Q: The target is an E2/UBC family protein from Enterobacteriaceae.

Target sequence: MRTPGIEKLRLTPKDVNNGEASGVTRREFNLLPADEQYLDGMGYSWETCLNGNARWLIIHDYELPEGYNHHNIKLALLITSGYPVNMLDMFYVYPPLSRVNGVNIPATEATAVIDSVAYQRWSRHRSWDPETDSVISQLAMADGCLQKEAGQ

Starting minibinder sequence: MPKTILYVRRKKRGIKVFEDLKDLGSKGLTLYYDPDDGNKLRIEIASDNPRIRRRLAKILKLAFGV

This is the structural model for those sequences.
């Protein structure tokens, strides 16, 4: 039996997108095109979501070095309304991290509620140059901080 | 100590990411400029841990647009 036109109705990921919620990832606001290309190129599962007036980038299953109480986390950045002219500051992780050797991680006592859970805030600051800084450099900074505190 | 070597072209965003990683204490990162063409860079990533070398290489490649 041949059914012209129905051949493109064969089940594919595109054909199952017509209302399937399990494959939907939030894109509630746009990042810069270069930011999105970087996130995709790293192979991250990521989403952008609104929490009230706050705009959040959330990276799922972010891999950690040895030395923490978890191997993978959610890593979040607060995307400020004037980004990239306005700086991105600090980063947020869930579940909260502690070192397996019991040594304190400085400046991680505060929290922020995202998606009804309390993310641990890592208060790390650096200078911001709108010409060169972006989600890309902020994520590199976050990774460097995570490596450093693990003793890397 | 094992090294991963990257050859990239000079790019402000890439340089910023390299400097941030180095300033935050990522060890084994070295950047060389080609003496005949300042737009050609060689980056060395030295670590005994291959996961660290692979991770830093991926970050830097993408930051330099490779």
């Amino acid at each position: 039996m041949r059914t012209p036109g129905i051949e493109k109705l064969r089940l594919t990921p595109k054909d199952v997108n017509n209302g399937e919620a399990s494959g939907v990832t939030r894109r509630e606001f746009n990042l810069l095109p270069a930011d999105e290309q970087y996130l995709d190129g790293m192979g991250y599962s990521w989403e952008t979501c609104l929490n009230g007036n706050a705009r959040w980038l959330i990276i799922h299953d972010y891999e950690l070095p040895e030395g923490y109480n978890h191997h993978n986390i959610k890593l979040a950045l607060l995307i400020t309304s004037g980004y990239p002219v306005n700086m991105l500051d600090m980063f947020y992780v869930y579940p909260p991290l502690s070192r397996v050797n019991g040594v304190n991680i400085p400046a991680t006592e505060a929290t922020a509620v995202i998606d009804s859970v309390a993310y641990q805030r890592w208060s790390r600051h650096r200078s911001w140059d709108p010409e060169t800084d972006s989600v890309i450099s902020q994520l590199a900074m976050a990774d460097g901080c995570l490596q450093k505190e693990a003793g890397q | 100590m094992p090294k991963t070597i990257l050859y990239v072209r000079r790019k402000k965003r890439g340089i910023k990411v390299f400097e941030d990683l180095k300033d935050l204490g990522s060890k084994g990162l070295t950047l060389y400029y080609d003496p005949d063409d300042g737009n050609k860079l060689r980056i060395e990533i030295a670590s005994d841990n291959p996961r660290i070398r692979r991770r830093l290489a991926k970050i830097l490649k993408l930051a330099f647009g490779v």

A: All the structures and outcomes here are computed predictions, with nothing measured in a laboratory.

Q: What does Arg55→Phe + Lys58→Glu do in the binder?

A: This design ranks worse than the start. On the binder's second helix, Arg55 hydrogen-bonds to target Tyr62 and forms a salt bridge with target Asp143, while Lys58 bonds to the backbone of target Met42. The variant has no reliable placement, but neither new side chain can donate those hydrogen bonds, so either replacement could be responsible.

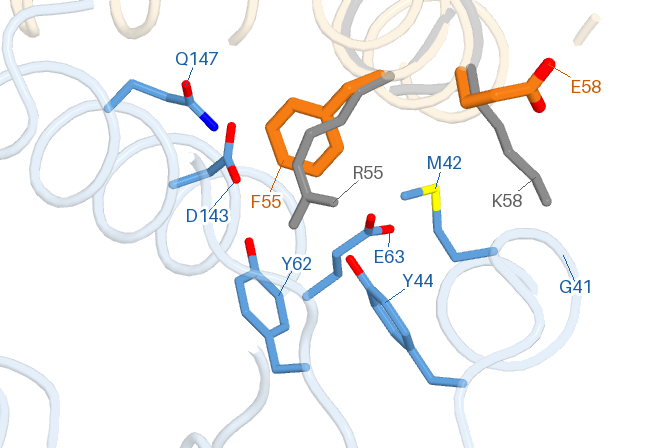
Arg55→Phe + Lys58→Glu is overlaid on the parent's pose near target Met42, Tyr62 and Asp143, with old side chains gray, new ones orange and target residues blue. Here and below, any dashes link polar atoms that lie close in one sampled model; some don't hold up in repeat predictions, and the text doesn't count them.

Q: What about Ala63→Ser?

A: Predicted binding is reduced. Binder Ala63, on the second helix, only grazes the target's Tyr38 and Ile136. The serine's position is uncertain, though a hydroxyl may be poorly suited to those largely nonpolar neighbors.

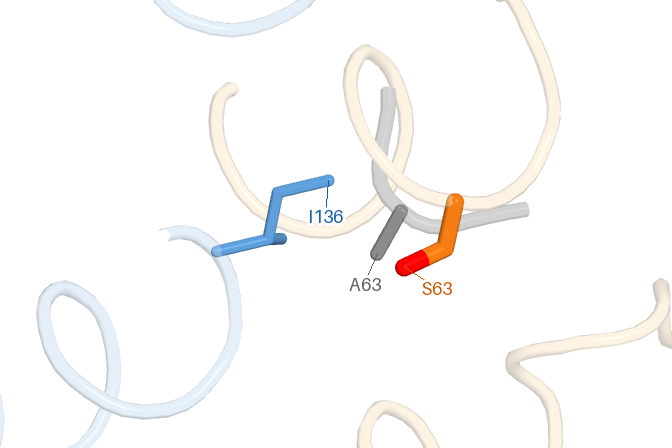
Ala63→Ser is laid onto the parent's pose beside target Ile136.

Q: How does Lys16→Arg + Leu62→Val fare?

A: It ranks lower. Lys16, on the binder's first helix, pairs with target Asp133 but also lies near the positive target Arg126. Binder Leu62 rests against the target's Tyr38, Gly41 and Met42. The new contacts are unclear: arginine keeps the charge but changes the shape, and valine may be too short to cover leucine's patch.

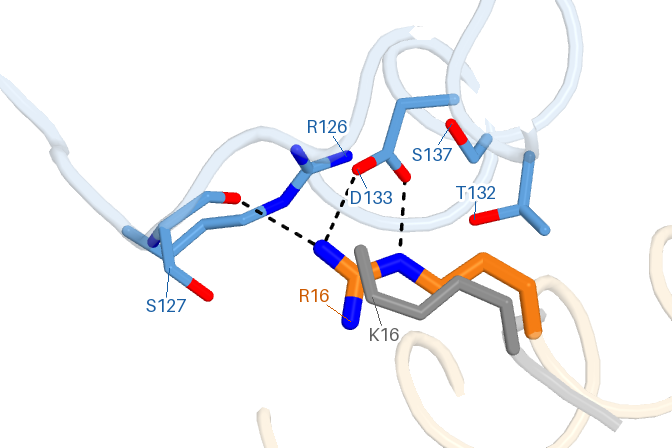
Lys16→Arg appears with target Arg126 and Asp133.

Q: And Arg13→Val + Leu24→Asp?

A: The pair is predicted to destabilize the complex. Along the binder's first helix, Arg13 lies against target Ile136, and Leu24 covers the target's Met141, Gly144 and Cys145. No dependable arrangement emerges for the variant. A charge on that nonpolar patch is plausibly costly, as is valine's shorter reach.

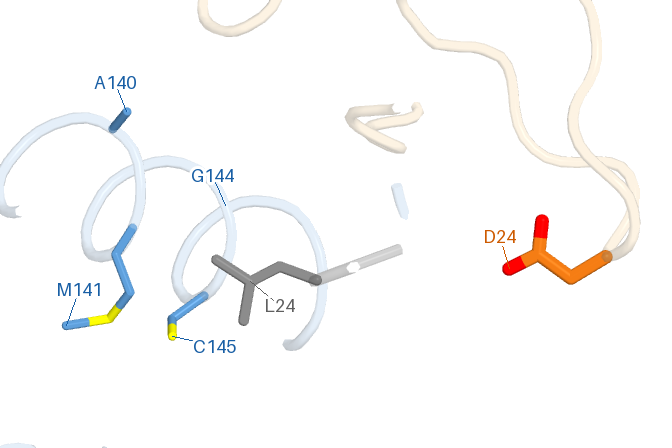
Leu24→Asp is superimposed on the parent's pose by target Met141, Gly144 and Cys145.

Q: What happens with Lys12→Leu + Lys58→Asn?

A: That is a predicted loss. Lys12, on the binder's first helix, makes a salt bridge with target Glu131 and touches target Thr132. Leucine cannot keep the charge pair, and asparagine at binder position 58 may fall short of target Met42, although the variant's geometry is too uncertain to tell.

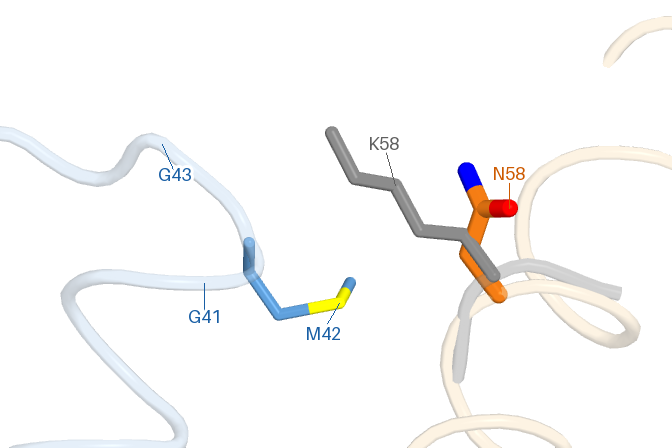
Lys58→Asn is shown with target Gly41 and Met42.

Q: How about Val17→Glu + Asp20→Trp?

A: It ranks worse. On the first helix, binder Val17 sits against target Ser137, and binder Asp20 pairs with target Arg126. The new side chains cannot be placed with confidence. Tryptophan gives up the salt bridge and glutamate adds charge at a close contact, so either may hurt.

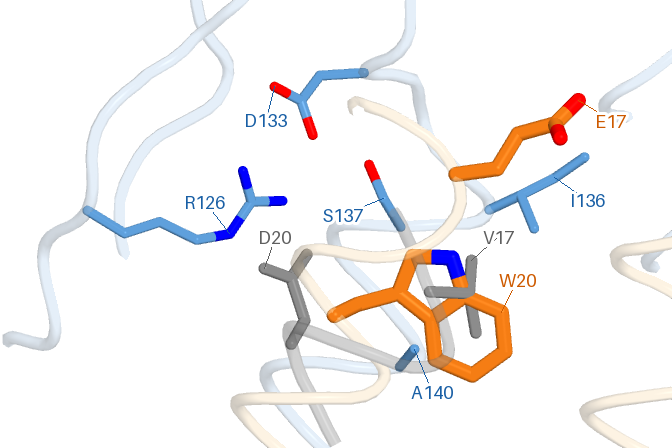
Val17→Glu + Asp20→Trp is overlaid on the parent's pose near target Arg126, Asp133 and Ser137.

Q: What comes of Val17→Ser + Leu24→Phe?

A: Predicted binding is reduced, with no clear docking arrangement. Serine offers less nonpolar surface to target Ser137, and phenylalanine may be too bulky where leucine meets target Met141 and Gly144. Their effects cannot be separated.

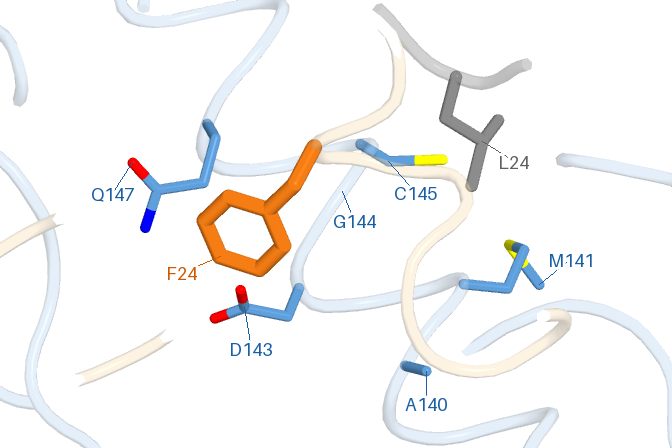
Leu24→Phe is laid onto the parent's pose beside target Met141, Gly144 and Cys145.

Q: And Leu21→Met?

A: This design ranks lower. Leu21, on the binder's first helix, leans on target Ala140. Methionine's contacts are unresolved, but its failure to substitute suggests that leucine's shape matters as well as its hydrophobicity.

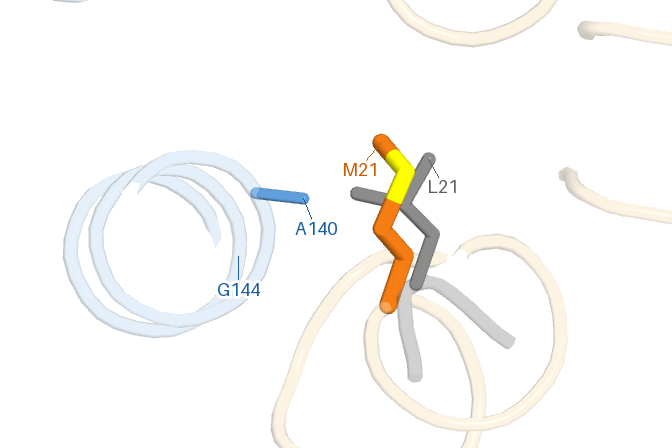
Leu21→Met appears beside target Ala140 and Gly144.

Q: What does Ser26→Val do?

A: It ranks far higher than the start and becomes the parent sequence. Ser26, in a binder loop, has no consistent partner, whereas valine settles against target Gly144. Glycine leaves a helix surface exposed, and a compact nonpolar group probably covers it well.

Elsewhere, binder Lys58 gains a hydrogen bond to the backbone of target Gly41, and binder Ile59 meets target Asp143. Binder Lys12 loses target Glu131 and Thr132, and binder Leu21 loses target Ala140.

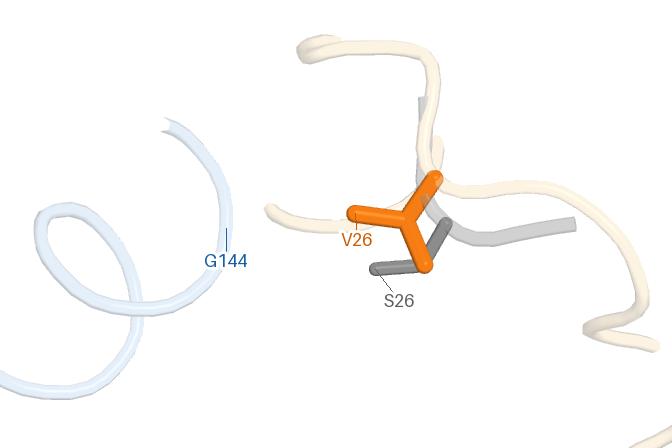
Ser26→Val is shown with target Gly144.

Q: What is the effect of Leu24→Ser + Lys58→Met?

A: Predicted binding is greatly improved, and both replacements join Val26 in the parent sequence. Binder Ser24 still touches target Met141 and Gly144, but no longer Cys145. Binder Met58 stays against target Met42 while giving up lysine's backbone hydrogen bonds.

The binder's Lys12, Val17 and Asp20 pick up contacts with the target's Thr132, Ile136 and Met141, respectively, while binder Ile59 leaves target Asp143. Serine may let the first helix sit closer, and methionine may suit its nonpolar neighbor, but neither can be credited alone.

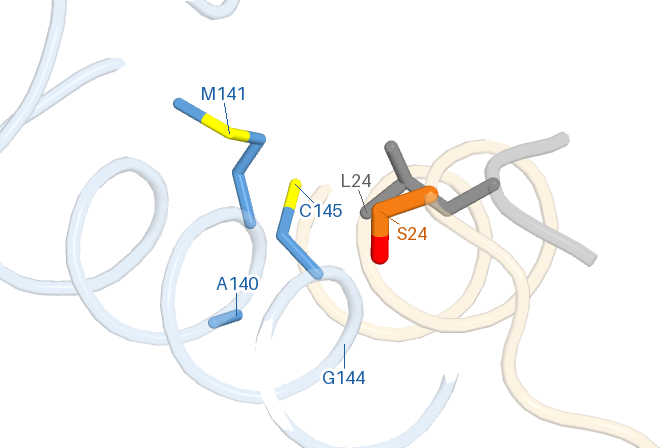
Leu24→Ser appears with target Met141, Gly144 and Cys145.

Q: How does Asp20→Met + Arg55→Met compare?

A: It is a large predicted loss. In the parent, binder Asp20 pairs with target Arg126, while binder Arg55 pairs with target Asp143 and hydrogen-bonds to target Tyr44 and Tyr62. The variant lacks a trustworthy pose. Methionine can replace neither salt bridge, suggesting that one or both of these polar sites matter.

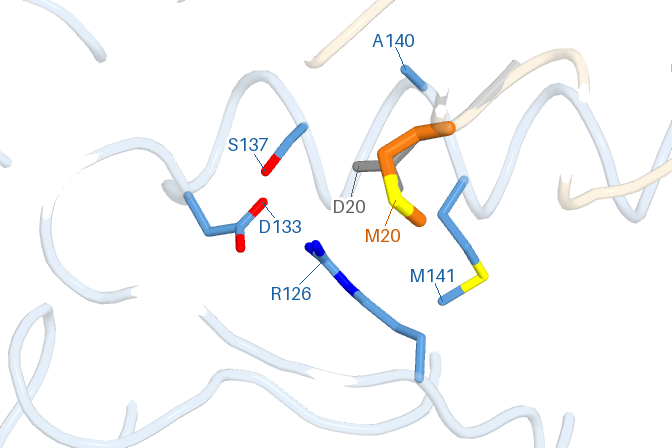
Asp20→Met is drawn near target Arg126, Asp133 and Met141.

Q: What about Leu62→Tyr?

A: The design ranks far worse. On the binder's second helix, tyrosine keeps contact with target Tyr38 and reaches target Ile136, but abandons target Gly41 and Met42. The binder's Arg13 and Val17 lose target Ile136, and its Lys16 loses target Thr132. The larger ring seems to shift the interface, and new contacts from binder Asp20 to target Arg126 and from binder Arg55 to the backbone of target Glu63 do not compensate.

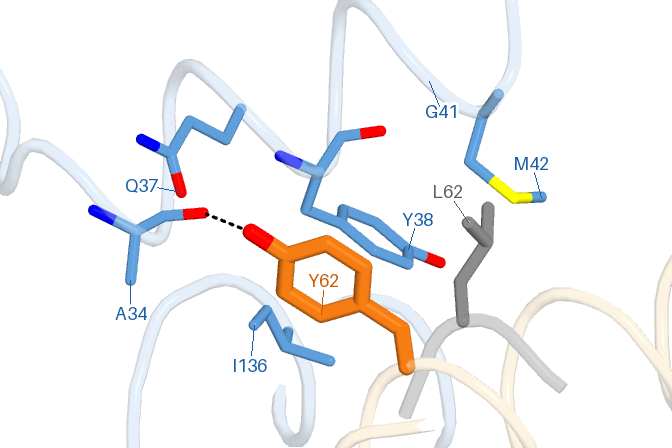
Leu62→Tyr is shown among target Tyr38, Gly41, Met42 and Ile136.

Q: And Ser24→Arg?

A: This replacement is predicted to destabilize the complex strongly. Binder Ser24 fits against target Met141 and Gly144, and arginine's placement is uncertain. A long, charged side chain probably suits that spot poorly, consistent with the earlier designs carrying a charge or a large ring there.

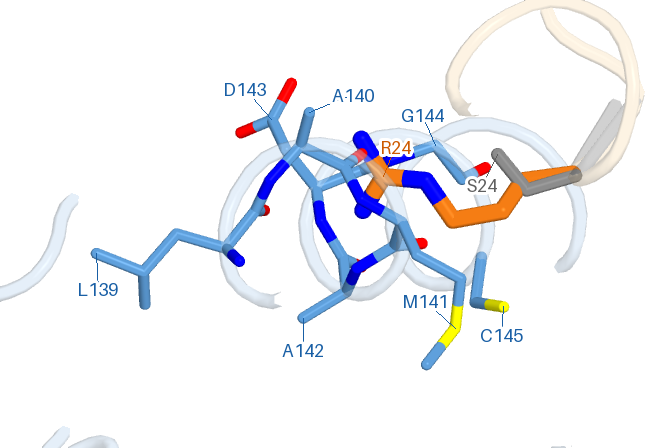
Ser24→Arg is superimposed on the parent's pose near target Met141 and Gly144.

Q: What happens with Leu56→Tyr?

A: It gives a predicted gain and enters the parent sequence. Leu56, on the binder's second helix, only brushes the target's Asp143 and Gln147. Tyrosine hydrogen-bonds to both and lies against that aspartate, so its reach and hydroxyl appear to suit this polar patch. Binder Asp20 also gains contact with target Ala140, while binder Arg55 loses its bond to target Tyr44.

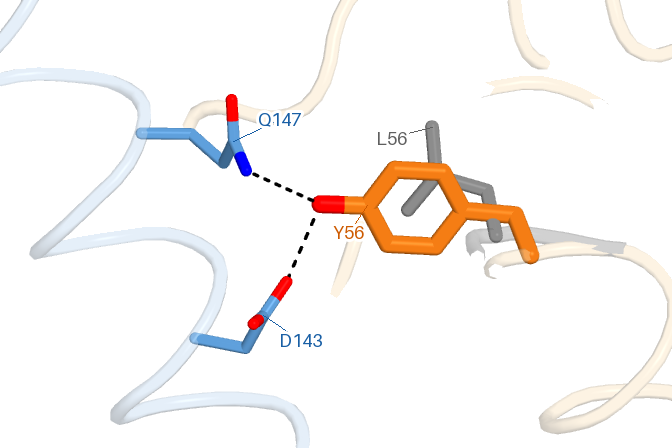
Leu56→Tyr appears with target Asp143 and Gln147.

Q: How does Leu21→Val fare?

A: Predicted binding is sharply reduced. In the current parent, binder Leu21 again rests on target Ala140. The variant has no settled pose, but valine may be too short. Together with the methionine result, this points to a preference for leucine's particular length and branching.

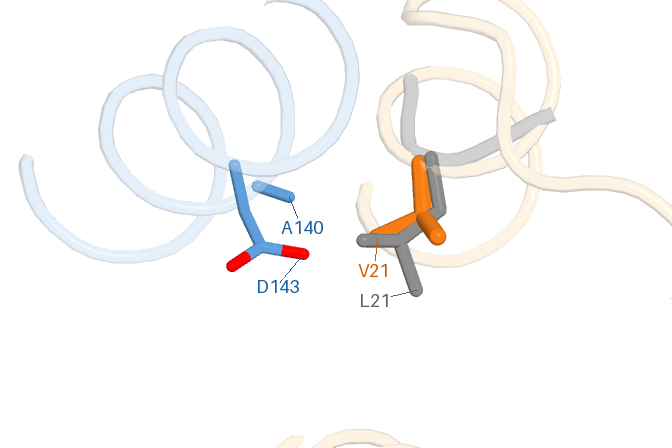
Leu21→Val is overlaid on the parent's pose by target Ala140 and Asp143.

Q: What about Val26→Gln?

A: It ranks far lower. The binder's Val26 now nestles against target Gln147, whereas glutamine only skims that residue and target Gly144. Since valine also outranks serine here, this loop position seems to favor compact nonpolar packing.

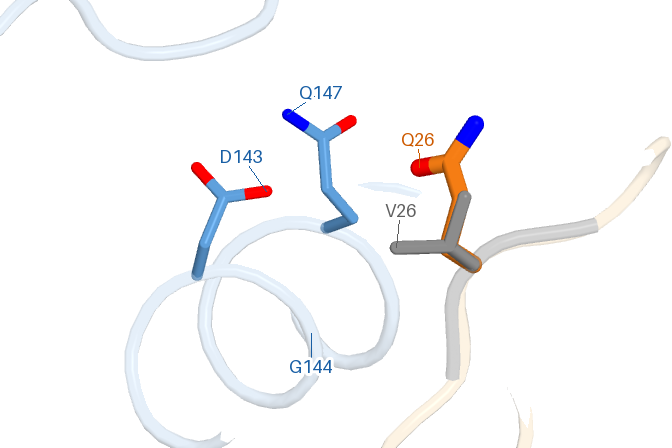
Val26→Gln is drawn with target Gly144 and Gln147.

Q: And Arg51→Lys?

A: Predicted binding is essentially unchanged, and the parent sequence keeps arginine. From the binder's second helix, either side chain forms a salt bridge with target Glu63, so a positive charge appears sufficient.

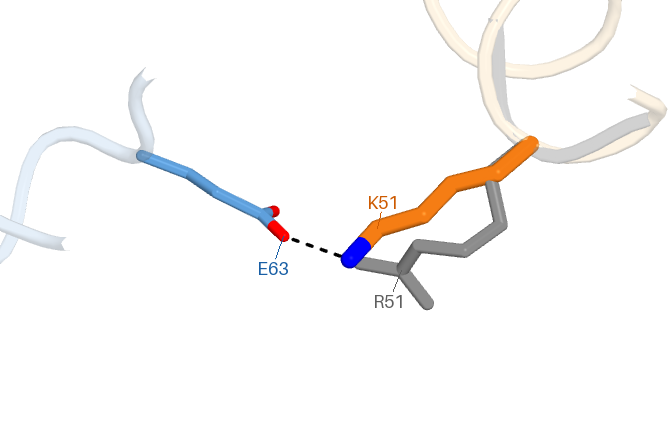
Arg51→Lys is shown beside target Glu63.

Q: What does Gly38→Pro do?

A: It ranks about the same and is not carried forward. Neither residue in this binder loop has a lasting contact with the target. Binder Arg13 gains a hydrogen bond to the backbone of target Glu131 and touches target Thr132, without evident benefit.

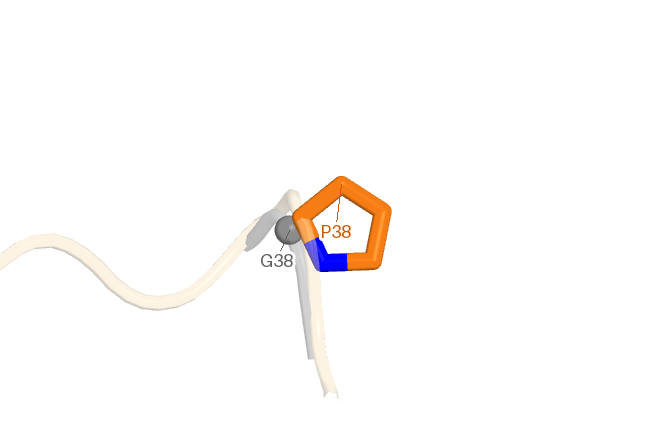
Gly38→Pro appears with no target residue close enough to draw.

Q: How about Lys16→Asn?

A: That brings a large predicted loss. Binder Lys16 lies along target Thr132 and forms a salt bridge with target Asp133. Asparagine's contacts are uncertain, but it is shorter and neutral. Losing the charge pair probably outweighs any relief from repulsion by target Arg126.

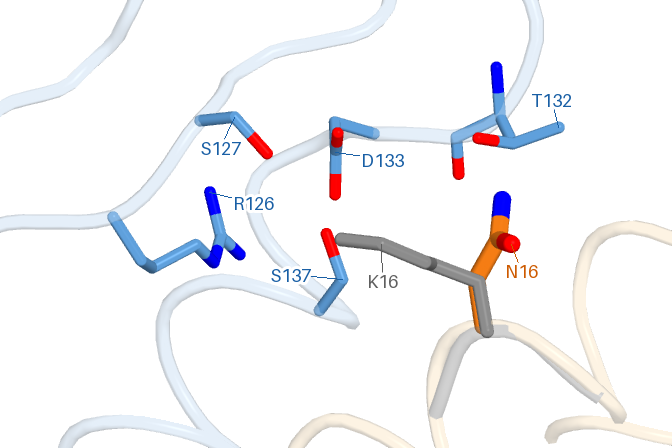
Lys16→Asn is laid onto the parent's pose near target Arg126, Thr132 and Asp133.

Q: Which design ranks highest overall?

A: The one carrying Leu24→Ser + Ser26→Val + Leu56→Tyr + Lys58→Met. It ranks far better than the start, and its interface is predicted with confidence.

Its sequence is: MPKTILYVRRKKRGIKVFEDLKDSGVKGLTLYYDPDDGNKLRIEIASDNPRIRRRYAMILKLAFGV

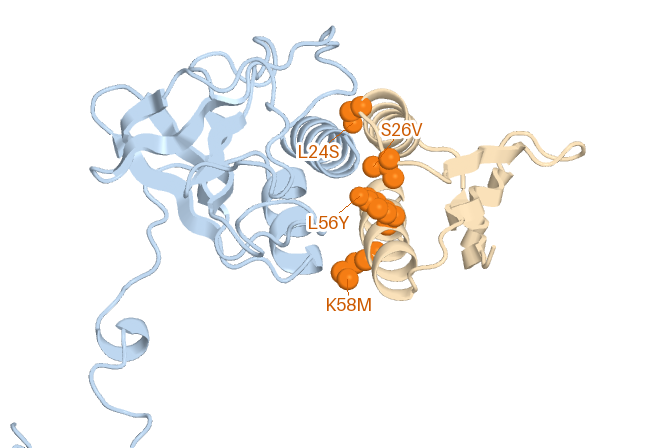
The whole final complex shows the target in pale blue and the binder in pale orange, with side chains that differ from the start as orange spheres.

Q: What does this target want from a binder?

A: The predictions favor two helices that combine matched charges with closely fitted packing. On the binder's first helix, they favor Lys16 facing target Asp133 and Asp20 facing target Arg126. Binder Val17 covers target Ile136 and Ser137, and leucine is preferred at position 21, over target Ala140. A small residue at binder position 24 appears to suit target Met141 and Gly144, while the adjoining binder loop favors valine at 26, near target Gly144 and Gln147.

On the second helix, they favor arginine or lysine at 51 for target Glu63, Arg55 for target Tyr62 and Asp143, and Tyr56 for target Asp143 and Gln147. The binder's Met58, Ile59 and Leu62 form a nonpolar surface around target Met42, though Met58 and Ser24 are supported only as a pair.

The predictions disfavor removing the charges at binder position 16 or at 20 and 55 together, putting bulk or charge at 24, and placing polar side chains at 26 or 63. Even other hydrophobic residues are risky substitutes for the binder's Leu21 and Leu62, where shape appears to matter.